The starting design was a nanobody set against a largely helical site on a DjlA N-terminal domain-containing co-chaperone protein from Burkholderiales.

Target sequence: MRHYPVNSPQAAARIVALTVVADGDIAASEIECLDRLAVHEQLGLTRHELLTLLDHFCEDLLSSGQLNWADICPVDERTLADLMSEIEDFTLRLKVLRLCVELAEADAHVDDGESAVLSAAVEHWGLHREMFRPPARN

Starting nanobody: EVQLQASGGGLVQAGGSLRLSCAASRSIAGAIPTGWYRQAPGKQRELVASISFVDRLKYPDSVKGRFAISRDNAENTVYLQMNSLKPEDTAVYYCNTREGLIQEFWGQGTQVTVSS

Here is the predicted structure of the unmutated complex.
């Protein structure tokens, strides 16, 4: 896994990317959902920068050789801990989790990825779903 | 399931050019990555060129500047343009793609032979 500066937009975007790719599929609906929710804007990235981050993450996952697509989370516990450790800022942690929840509400393909990230947030950040709310939906 | 059909190989003299094609049975626009590999007798299969879904390109130093990968998503086809061919480029060339991150698909190989 490559490393990003702590609290960087790239570190935050990679947690969102994990939510998207956790089922082992990158469907056009998932890319469209990222666009519709303007995830790149919310993370302070251009659309191209977000998609490039996703591409780099997929490359790193494929090169790691330790993927297990039978589990809810395709990466091992050490890798997940490393990803979570790159975000220390509380406000950024909440923003990332809200984005993952919004993605899962908009696209059921990311439900396993959301579950993996929410579990990691409890374990590594001490944050439970009731501590944050997504933007209002109508 | 994706089926890949590689074509365009043949015999060519050193300094010549060839263009390989890999036709996919359905869309590969979201494939990560899509590329070409080669295997010479008695050697390991090696990456020759890859293109990502955001058109990020990768080439090993042995072919950089001589080979160019491209894709046509409307035709579900990936191409490898090979210029300035050398005898050491002689190999069976394979195209490869993934559907998502789990399933990898390989085309049948196409022979490229470069005579001195």
């Amino acid at each position: 896994m490559r490393h990003y500066p702590v609290n960087s937009p790239q570190a935050a975007a990679r947690i969102v990317a994990l939510t998207v790719v956790a089922d082992g599929d990158i469907a056009a609906s998932e890319i469209e959902c990222l666009d519709r929710l303007a995830v790149h804007e919310q993370l302070g990235l251009t659309r191209h920068e977000l998609l490039t981050l996703l591409d780099h993450f997929c490359e790193d996952l494929l090169s790691s050789g330790q993927l297990n697509w039978a589990d809810i989370c395709p990466v091992d516990e050490r890798t997940l801990a490393d990803l979570m450790s790159e975000i220390e800022d509380f406000t950024l942690r909440l923003k990332v989790l809200r984005l993952c929840v919004e993605l899962a509400e908009a696209d059921a393909h990311v439900d396993d990825g959301e579950s993996a990230v929410l579990s990691a947030a409890v374990e590594h950040w001490g944050l439970h779903r009731e501590m944050f709310r997504p933007p209002a939906r109508n | 399931e994706v089926q890949l059909q590689a074509s365009g190989g043949g015999l060519v003299q050193a300094g010549g050019s060839l263009r390989l094609s890999c036709a996919a049975s359905r869309s590969i626009a979201g494939a990560i990555p899509t590329g070409w590999y080669r295997q010479a007798p008695g050697k390991q299969r090696e990456l020759v060129a890859s293109i990502s879904f955001v058109d990020r390109l990768k080439y090993p130093d042995s072919v950089k500047g001589r080979f160019a990968i491209s894709r046509d998503n409307a035709e579900n086809t990936v191409y490898l343009q090979m210029n300035s061919l050398k005898p050491e480029d002689t190999a069976v060339y394979y195209c490869n793609t993934r559907e998502g991150l789990i399933q990898e698909f390989w085309g049948q190989g196409t022979q490229v032979t470069v005579s001195s």

Residues are numbered sequentially along each chain, not by an antibody scheme. All structures were models, and effects on binding were predicted from those modelled interfaces, not measured.

CDR2 lay along one target helix. Its S52 hydrogen-bonded to D55, R56 formed salt bridges with D55 and E59, and K58 also paired with E59, while F53 and V54 rested against the target's L51, L54 and D55. CDR3 covered a greasier patch, with L101 among the target's V21, C58, L62 and W69, R98 against L62, and I102 against G24 and W69. From CDR1, I32 touched the target's I26 and C58.

## Variant 1: F53I

The first substitution replaced the CDR2 phenylalanine that lay against the target's L54 and D55 with isoleucine. Predicted binding was greatly reduced, and the starting design remained the running best. No reliable pose emerged. In this setting, the shorter, branched side chain may have been unable to cover the same surface as the ring.

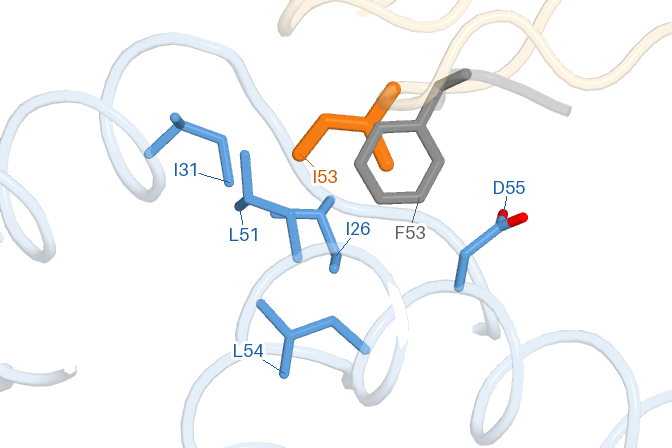
F53I near target I26, I31, L51, L54 and D55, with the old side chain gray, the new one orange and target residues blue. These views use one predicted model apiece and draw its polar contacts as dashes; the description keeps to bonds found in a majority of the models.

## Variant 2: V54L and G100L

In CDR2, V54 sat against the target's L51 and D55, while G100 in CDR3 only grazed G24 and D25. Both became leucine. The pair underperformed badly in silico and was dropped. The complex could not be modelled with confidence. Crowding at position 54 or loss of glycine's backbone freedom could be responsible, but the two were not separated.

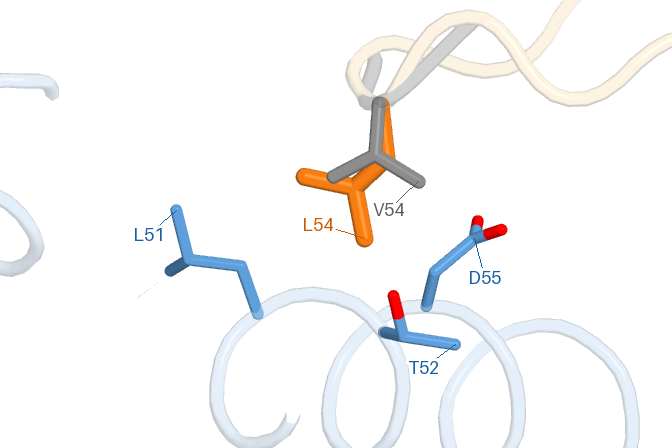
V54L laid onto the earlier design's pose, with target L51, T52 and D55.

## Variant 3: G30Y

G30 in CDR1 had no consistent contact with the target. With tyrosine there, predicted affinity was higher, and this variant became the running best. The ring settled against the target's A28 and I31, although the binder's L101 lost touch with W69. Covering nonpolar surface that glycine could not reach was the likely benefit.

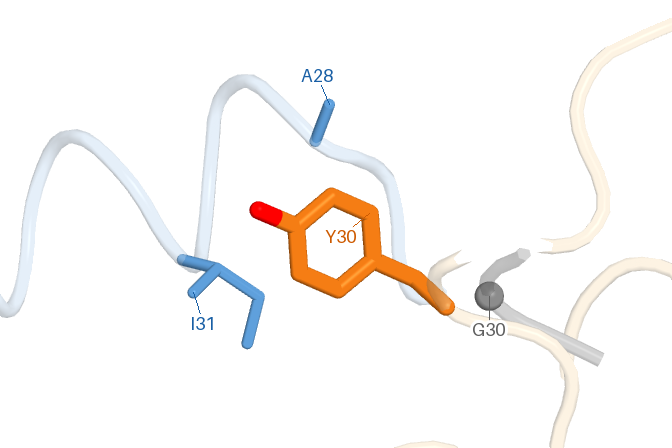
G30Y with target A28 and I31.

## Variant 4: P33Y

P33, another CDR1 residue without a steady partner, was changed to tyrosine. Predicted binding was essentially unchanged, so the substitution was not kept. Y33 only brushed the target's L62, and the binder's L101 regained W69. There seemed to be room for a ring, but it buried little in this pose.

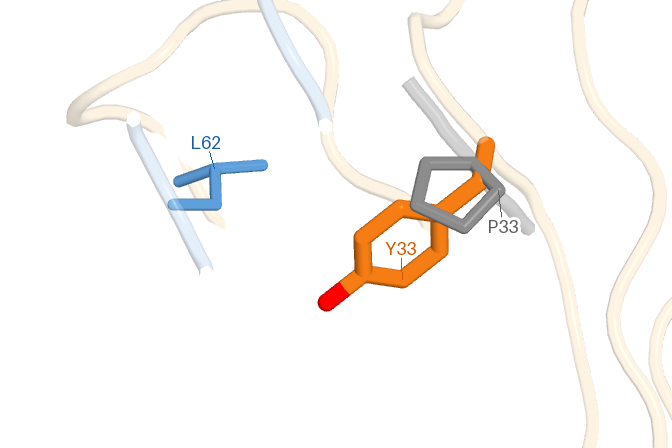
P33Y with target L62.

## Variant 5: F53I

F53I was tried on the Y30 background, where the phenylalanine touched the target's L51, L54 and D55. The predicted effect was negative, and F53 stayed. Isoleucine held on to D55 alone. The binder's V54 picked up H48, but I32 lost I26 and R56 no longer leaned on H56. Giving up contact with the target's leucines probably accounted for the cost.

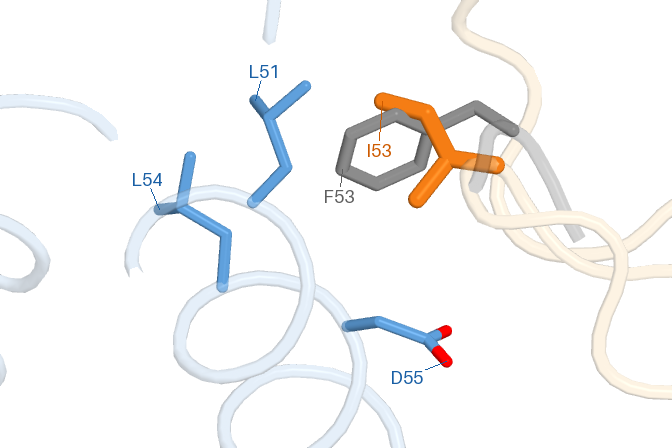
F53I with target L51, L54 and D55.

## Variant 6: Y30F

Y30F removed just the hydroxyl from the CDR1 ring that rested on the target's A28 and I31. Predicted affinity was much lower, and the tyrosine was retained. The variant had no dependable pose. The contacts did not explain this, since Y30 had shown no hydrogen bond to the target and even glycine had supported a pose.

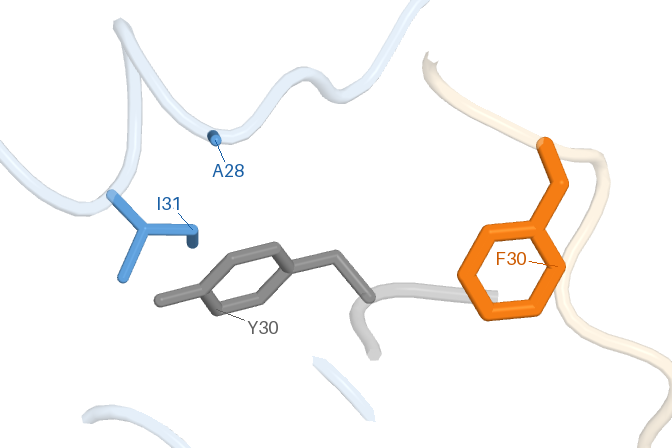
Y30F laid onto the earlier design's pose, with target A28 and I31.

## Variant 7: I102N

I102 in CDR3, then touching only the target's W69, became asparagine. This variant outperformed the running best in silico and replaced it. N102 lay against both G24 and W69, the binder's L101 recovered W69, and R56 gained a hydrogen bond to the target's H56. A small amide may suit this spot, where exposed loop backbone meets a tryptophan, better than a branched hydrocarbon.

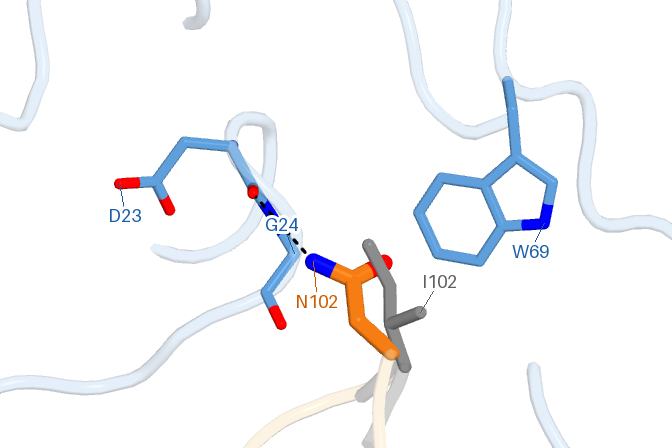
I102N with target D23, G24 and W69.

## Variant 8: K58Y and R98V

Two basic residues were replaced together: K58 in CDR2, which formed a salt bridge with the target's E59, and R98 in CDR3, which lay against L62. The predicted effect was strongly negative, and neither substitution was kept. No trustworthy pose was found. Removing positive charge opposite an acidic target could have hurt, but this variant could not apportion the blame.

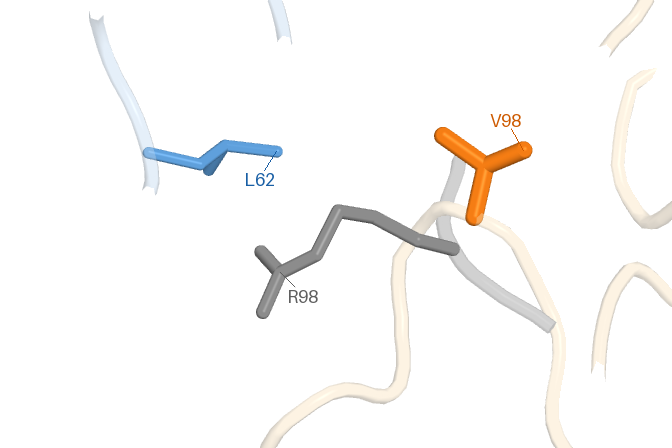
R98V laid onto the earlier design's pose, with target L62.

## Variant 9: R98V

R98V was next made alone, shortening the side chain that met the target's L62. Predicted binding was sharply reduced, so arginine stayed. Valine still touched L62, and the binder's L101 even added L67, so the contacts gave no explanation. Arginine may supply useful charge or support the shape of CDR3. This substitution could by itself have accounted for the previous loss, leaving the effect of K58Y unknown.

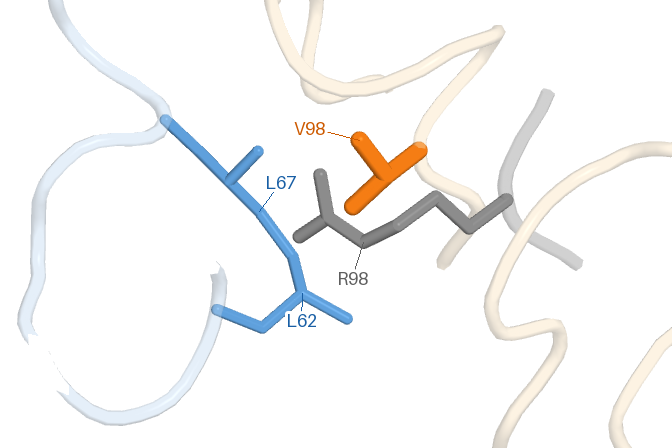
R98V with target L62 and L67.

## Variant 10: L101V

L101 in CDR3 reached the target's V21, G24, C58, L62 and W69, and its backbone hydrogen-bonded to that of G24. With valine, predicted affinity was lower, and the running best stood. V101 kept the backbone bond and most partners and added L61, but no longer reached V21. The binder's R56 also lost its hydrogen bond to H56. The hydrophobic patch apparently favored leucine's extra length.

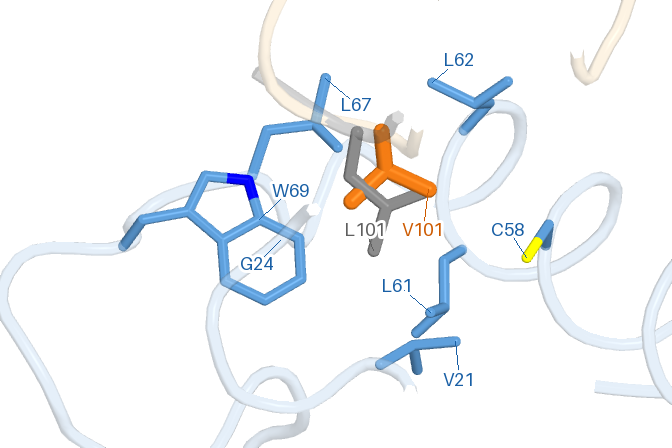
L101V with target V21, G24, C58, L61, L62, L67 and W69.

## Variant 11: F53D

Aspartate replaced F53, which in the running best touched the target's I26, L51, L54 and D55. The variant fell far below it in silico and was discarded. No convincing pose remained. A carboxylate would probably be poorly solvated among those aliphatic side chains and repelled by D55.

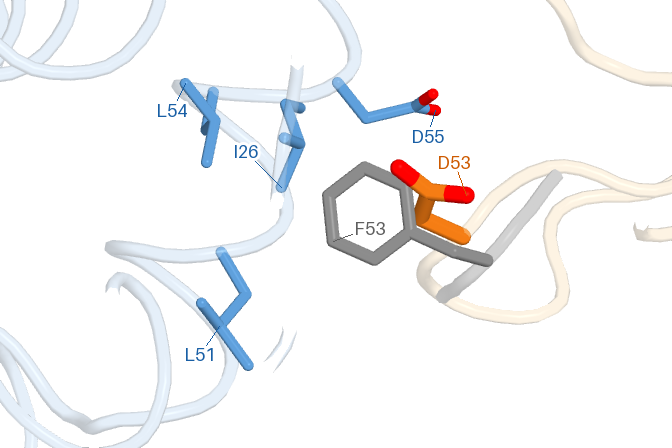
F53D laid onto the earlier design's pose, with target I26, L51, L54 and D55.

## Variant 12: R56L

R56 in CDR2 bridged the target's D55 and E59, and both leaned on and hydrogen-bonded to H56. Changing it to leucine greatly reduced predicted binding, so arginine was kept. L56 merely skimmed T52, D55 and H56, and the binder's S52 lost its hydrogen bond to D55. A hydrocarbon cannot pair with carboxylates, and the surrounding polar network seemed to loosen with it.

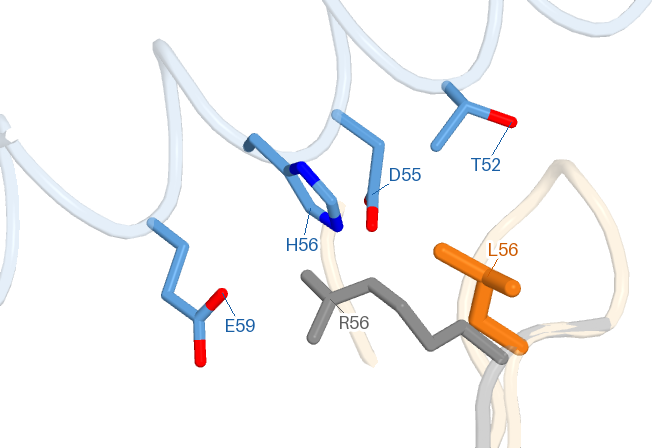
R56L with target T52, D55, H56 and E59.

## Variant 13: Y30G and N102L

Y30, against the target's A28 and I31, went back to glycine, while N102, against G24 and W69, became leucine. Predicted affinity was far lower, and both were rejected. The binder could not be placed reliably. The loss agreed with the earlier gains from tyrosine and asparagine, though each substitution's share was unresolved.

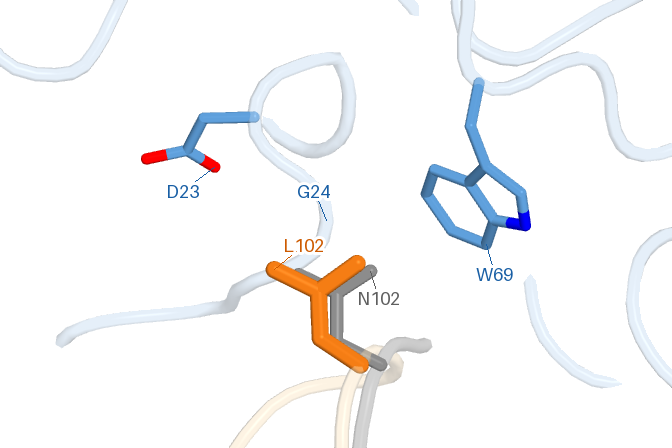
N102L laid onto the earlier design's pose, with target D23, G24 and W69.

## Variant 14: P33Y and V54A

P33, still without a steady contact, became tyrosine, and V54, against the target's L51, T52 and D55, became alanine. Predicted binding was improved, and both entered the running best. Y33 again only brushed L62, while A54 kept L51 and D55. The binder's L101 added L61 and L67, although I32 lost I26 and R56 lost its hydrogen bond to H56.

Less bulk at position 54 may have let the binder settle differently. P33Y had been neutral on an earlier background, but V54A was never tried alone, so the credit belongs to the pair.

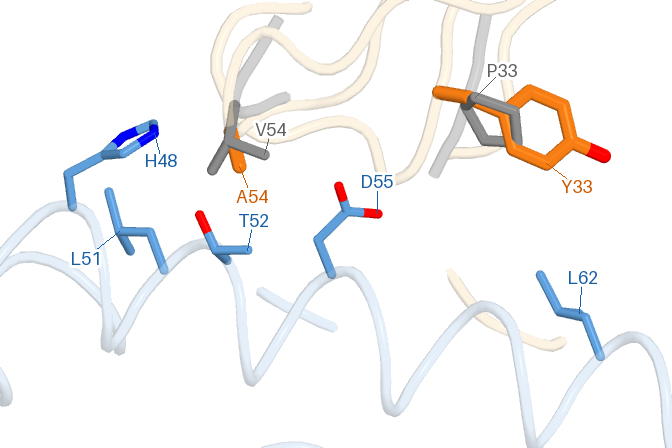
V54A and P33Y with target H48, L51, T52, D55 and L62.

## Variant 15: E99Y

E99 in CDR3, which only glanced off the target's D25 and I26, was changed to tyrosine. The variant underperformed in silico and was set aside. Y99 was just as marginal, while the binder's L101 lost C58 and N102 lost both its packing and a hydrogen bond with W69. The ring probably disturbed the loop without earning a contact of its own.

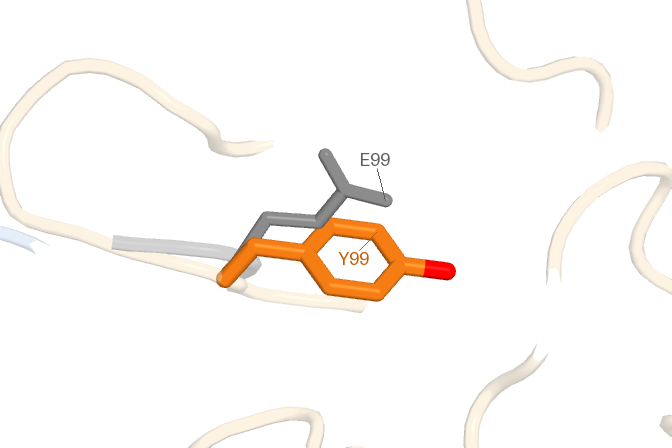
E99Y, with no target residue close enough to be drawn.

## Variant 16: R56S

Serine was placed at R56, which still paired with the target's D55 and E59 and lay against H56. The predicted effect was heavily negative, and R56 remained. S56 hardly reached D55, and the salt bridges were gone. Taken with R56L, this suggested that the position needed length and positive charge, which polarity alone could not replace.

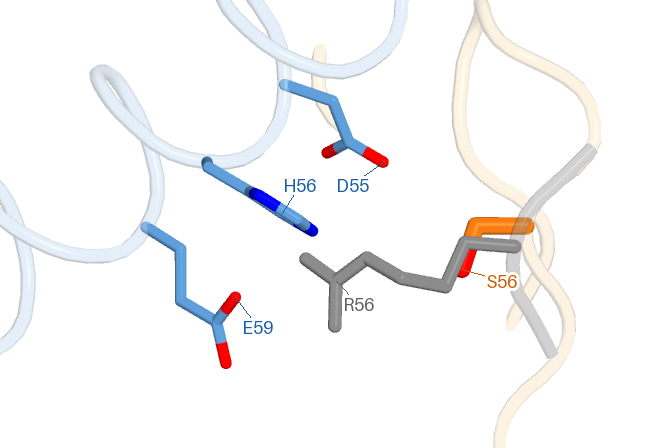
R56S with target D55, H56 and E59.

## Variant 17: F53L

F53, spanning the target's I26, L51, L54 and D55, was changed to leucine. Predicted affinity was lower, leaving the running best as it was. L53 touched only L54. The binder's A54 gained T52, but R56 lost H56 and L101 lost its packing against G24. Leucine seemed to surrender the ring's coverage without finding much in return.

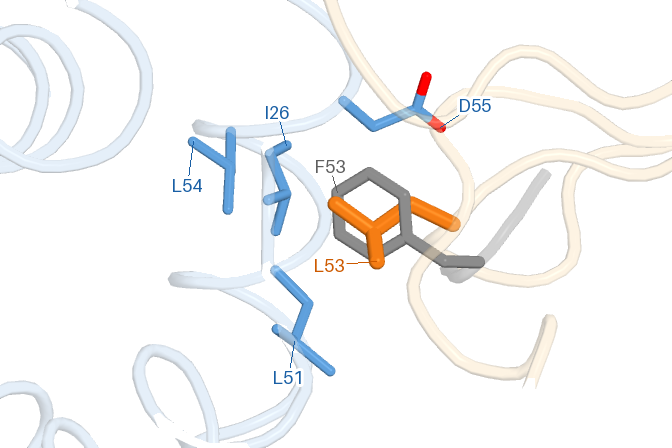
F53L with target I26, L51, L54 and D55.

## Variant 18: F53I

F53I was made on the design now carrying Y30, Y33, A54 and N102, where the ring touched the target's I26, L51, L54 and D55. Predicted binding was improved, and the variant became the running best. I53 lay against I31 and L51. The binder's I32 took up L54 and D55, and Y30 added E32, while A54 lost D55 and N102 lost its hydrogen bond to W69.

Isoleucine had been unfavorable twice before, so its effect depended on the background. The intervening substitutions may have allowed CDR1 to fill the space the ring vacated, a compensation not seen with leucine.

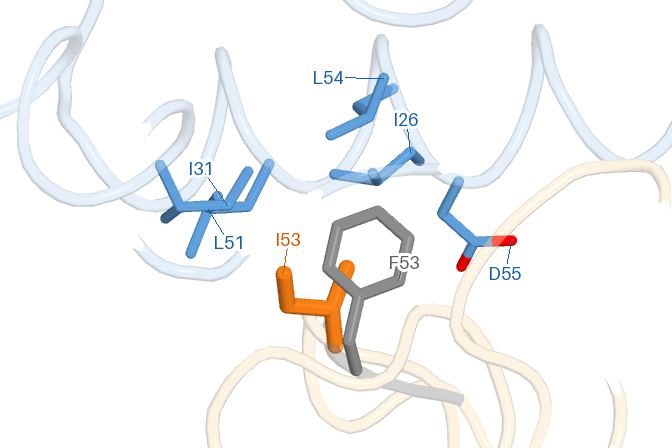
F53I with target I26, I31, L51, L54 and D55.

## The resulting design

Variant 18 was the best overall, carrying G30Y, P33Y, F53I, V54A and I102N. Its predicted binding was greatly improved over the start, and its interface was modelled with confidence.

Final nanobody: EVQLQASGGGLVQAGGSLRLSCAASRSIAYAIYTGWYRQAPGKQRELVASISIADRLKYPDSVKGRFAISRDNAENTVYLQMNSLKPEDTAVYYCNTREGLNQEFWGQGTQVTVSS

In this model Y33 was no longer peripheral. It hydrogen-bonded to the target's D55 and the backbone of E59, and lay along C58 and L62. In CDR3, E99 made a backbone hydrogen bond with the target's I26, L101 and N102 did so with G24, and Q103 rested against D25.

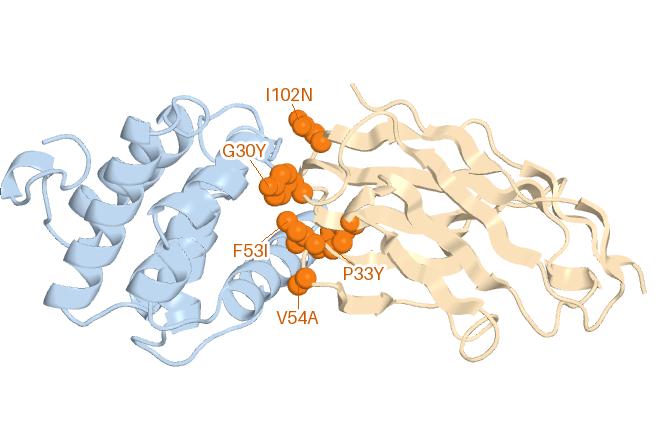
The whole final complex, with the target pale blue, the binder pale orange and the side chains that differ from the start as orange spheres.

## What the target wants

The predictions favor a charged anchor flanked by fitted hydrophobic contacts. The target's D55 and E59 call for a long, basic side chain at binder position 56, supported in the models by S52, K58 and Y33. The patch formed by V21, C58, L61, L62, L67 and W69 prefers leucine to valine at binder position 101, with arginine retained at 98 and asparagine at 102. Tyrosine at 30 suits the target's A28 and I31.

Binder position 53 wants a hydrophobic side chain matched to its neighbors: phenylalanine in the earlier designs, and isoleucine once Y33, A54 and N102 were present. The predictions argue against aspartate or leucine there, leucine or serine at 56, valine at 98, tyrosine at 99, phenylalanine at 30, and enlarging positions 54 and 100 together. They also favor revisiting a rejected substitution after its surroundings have changed.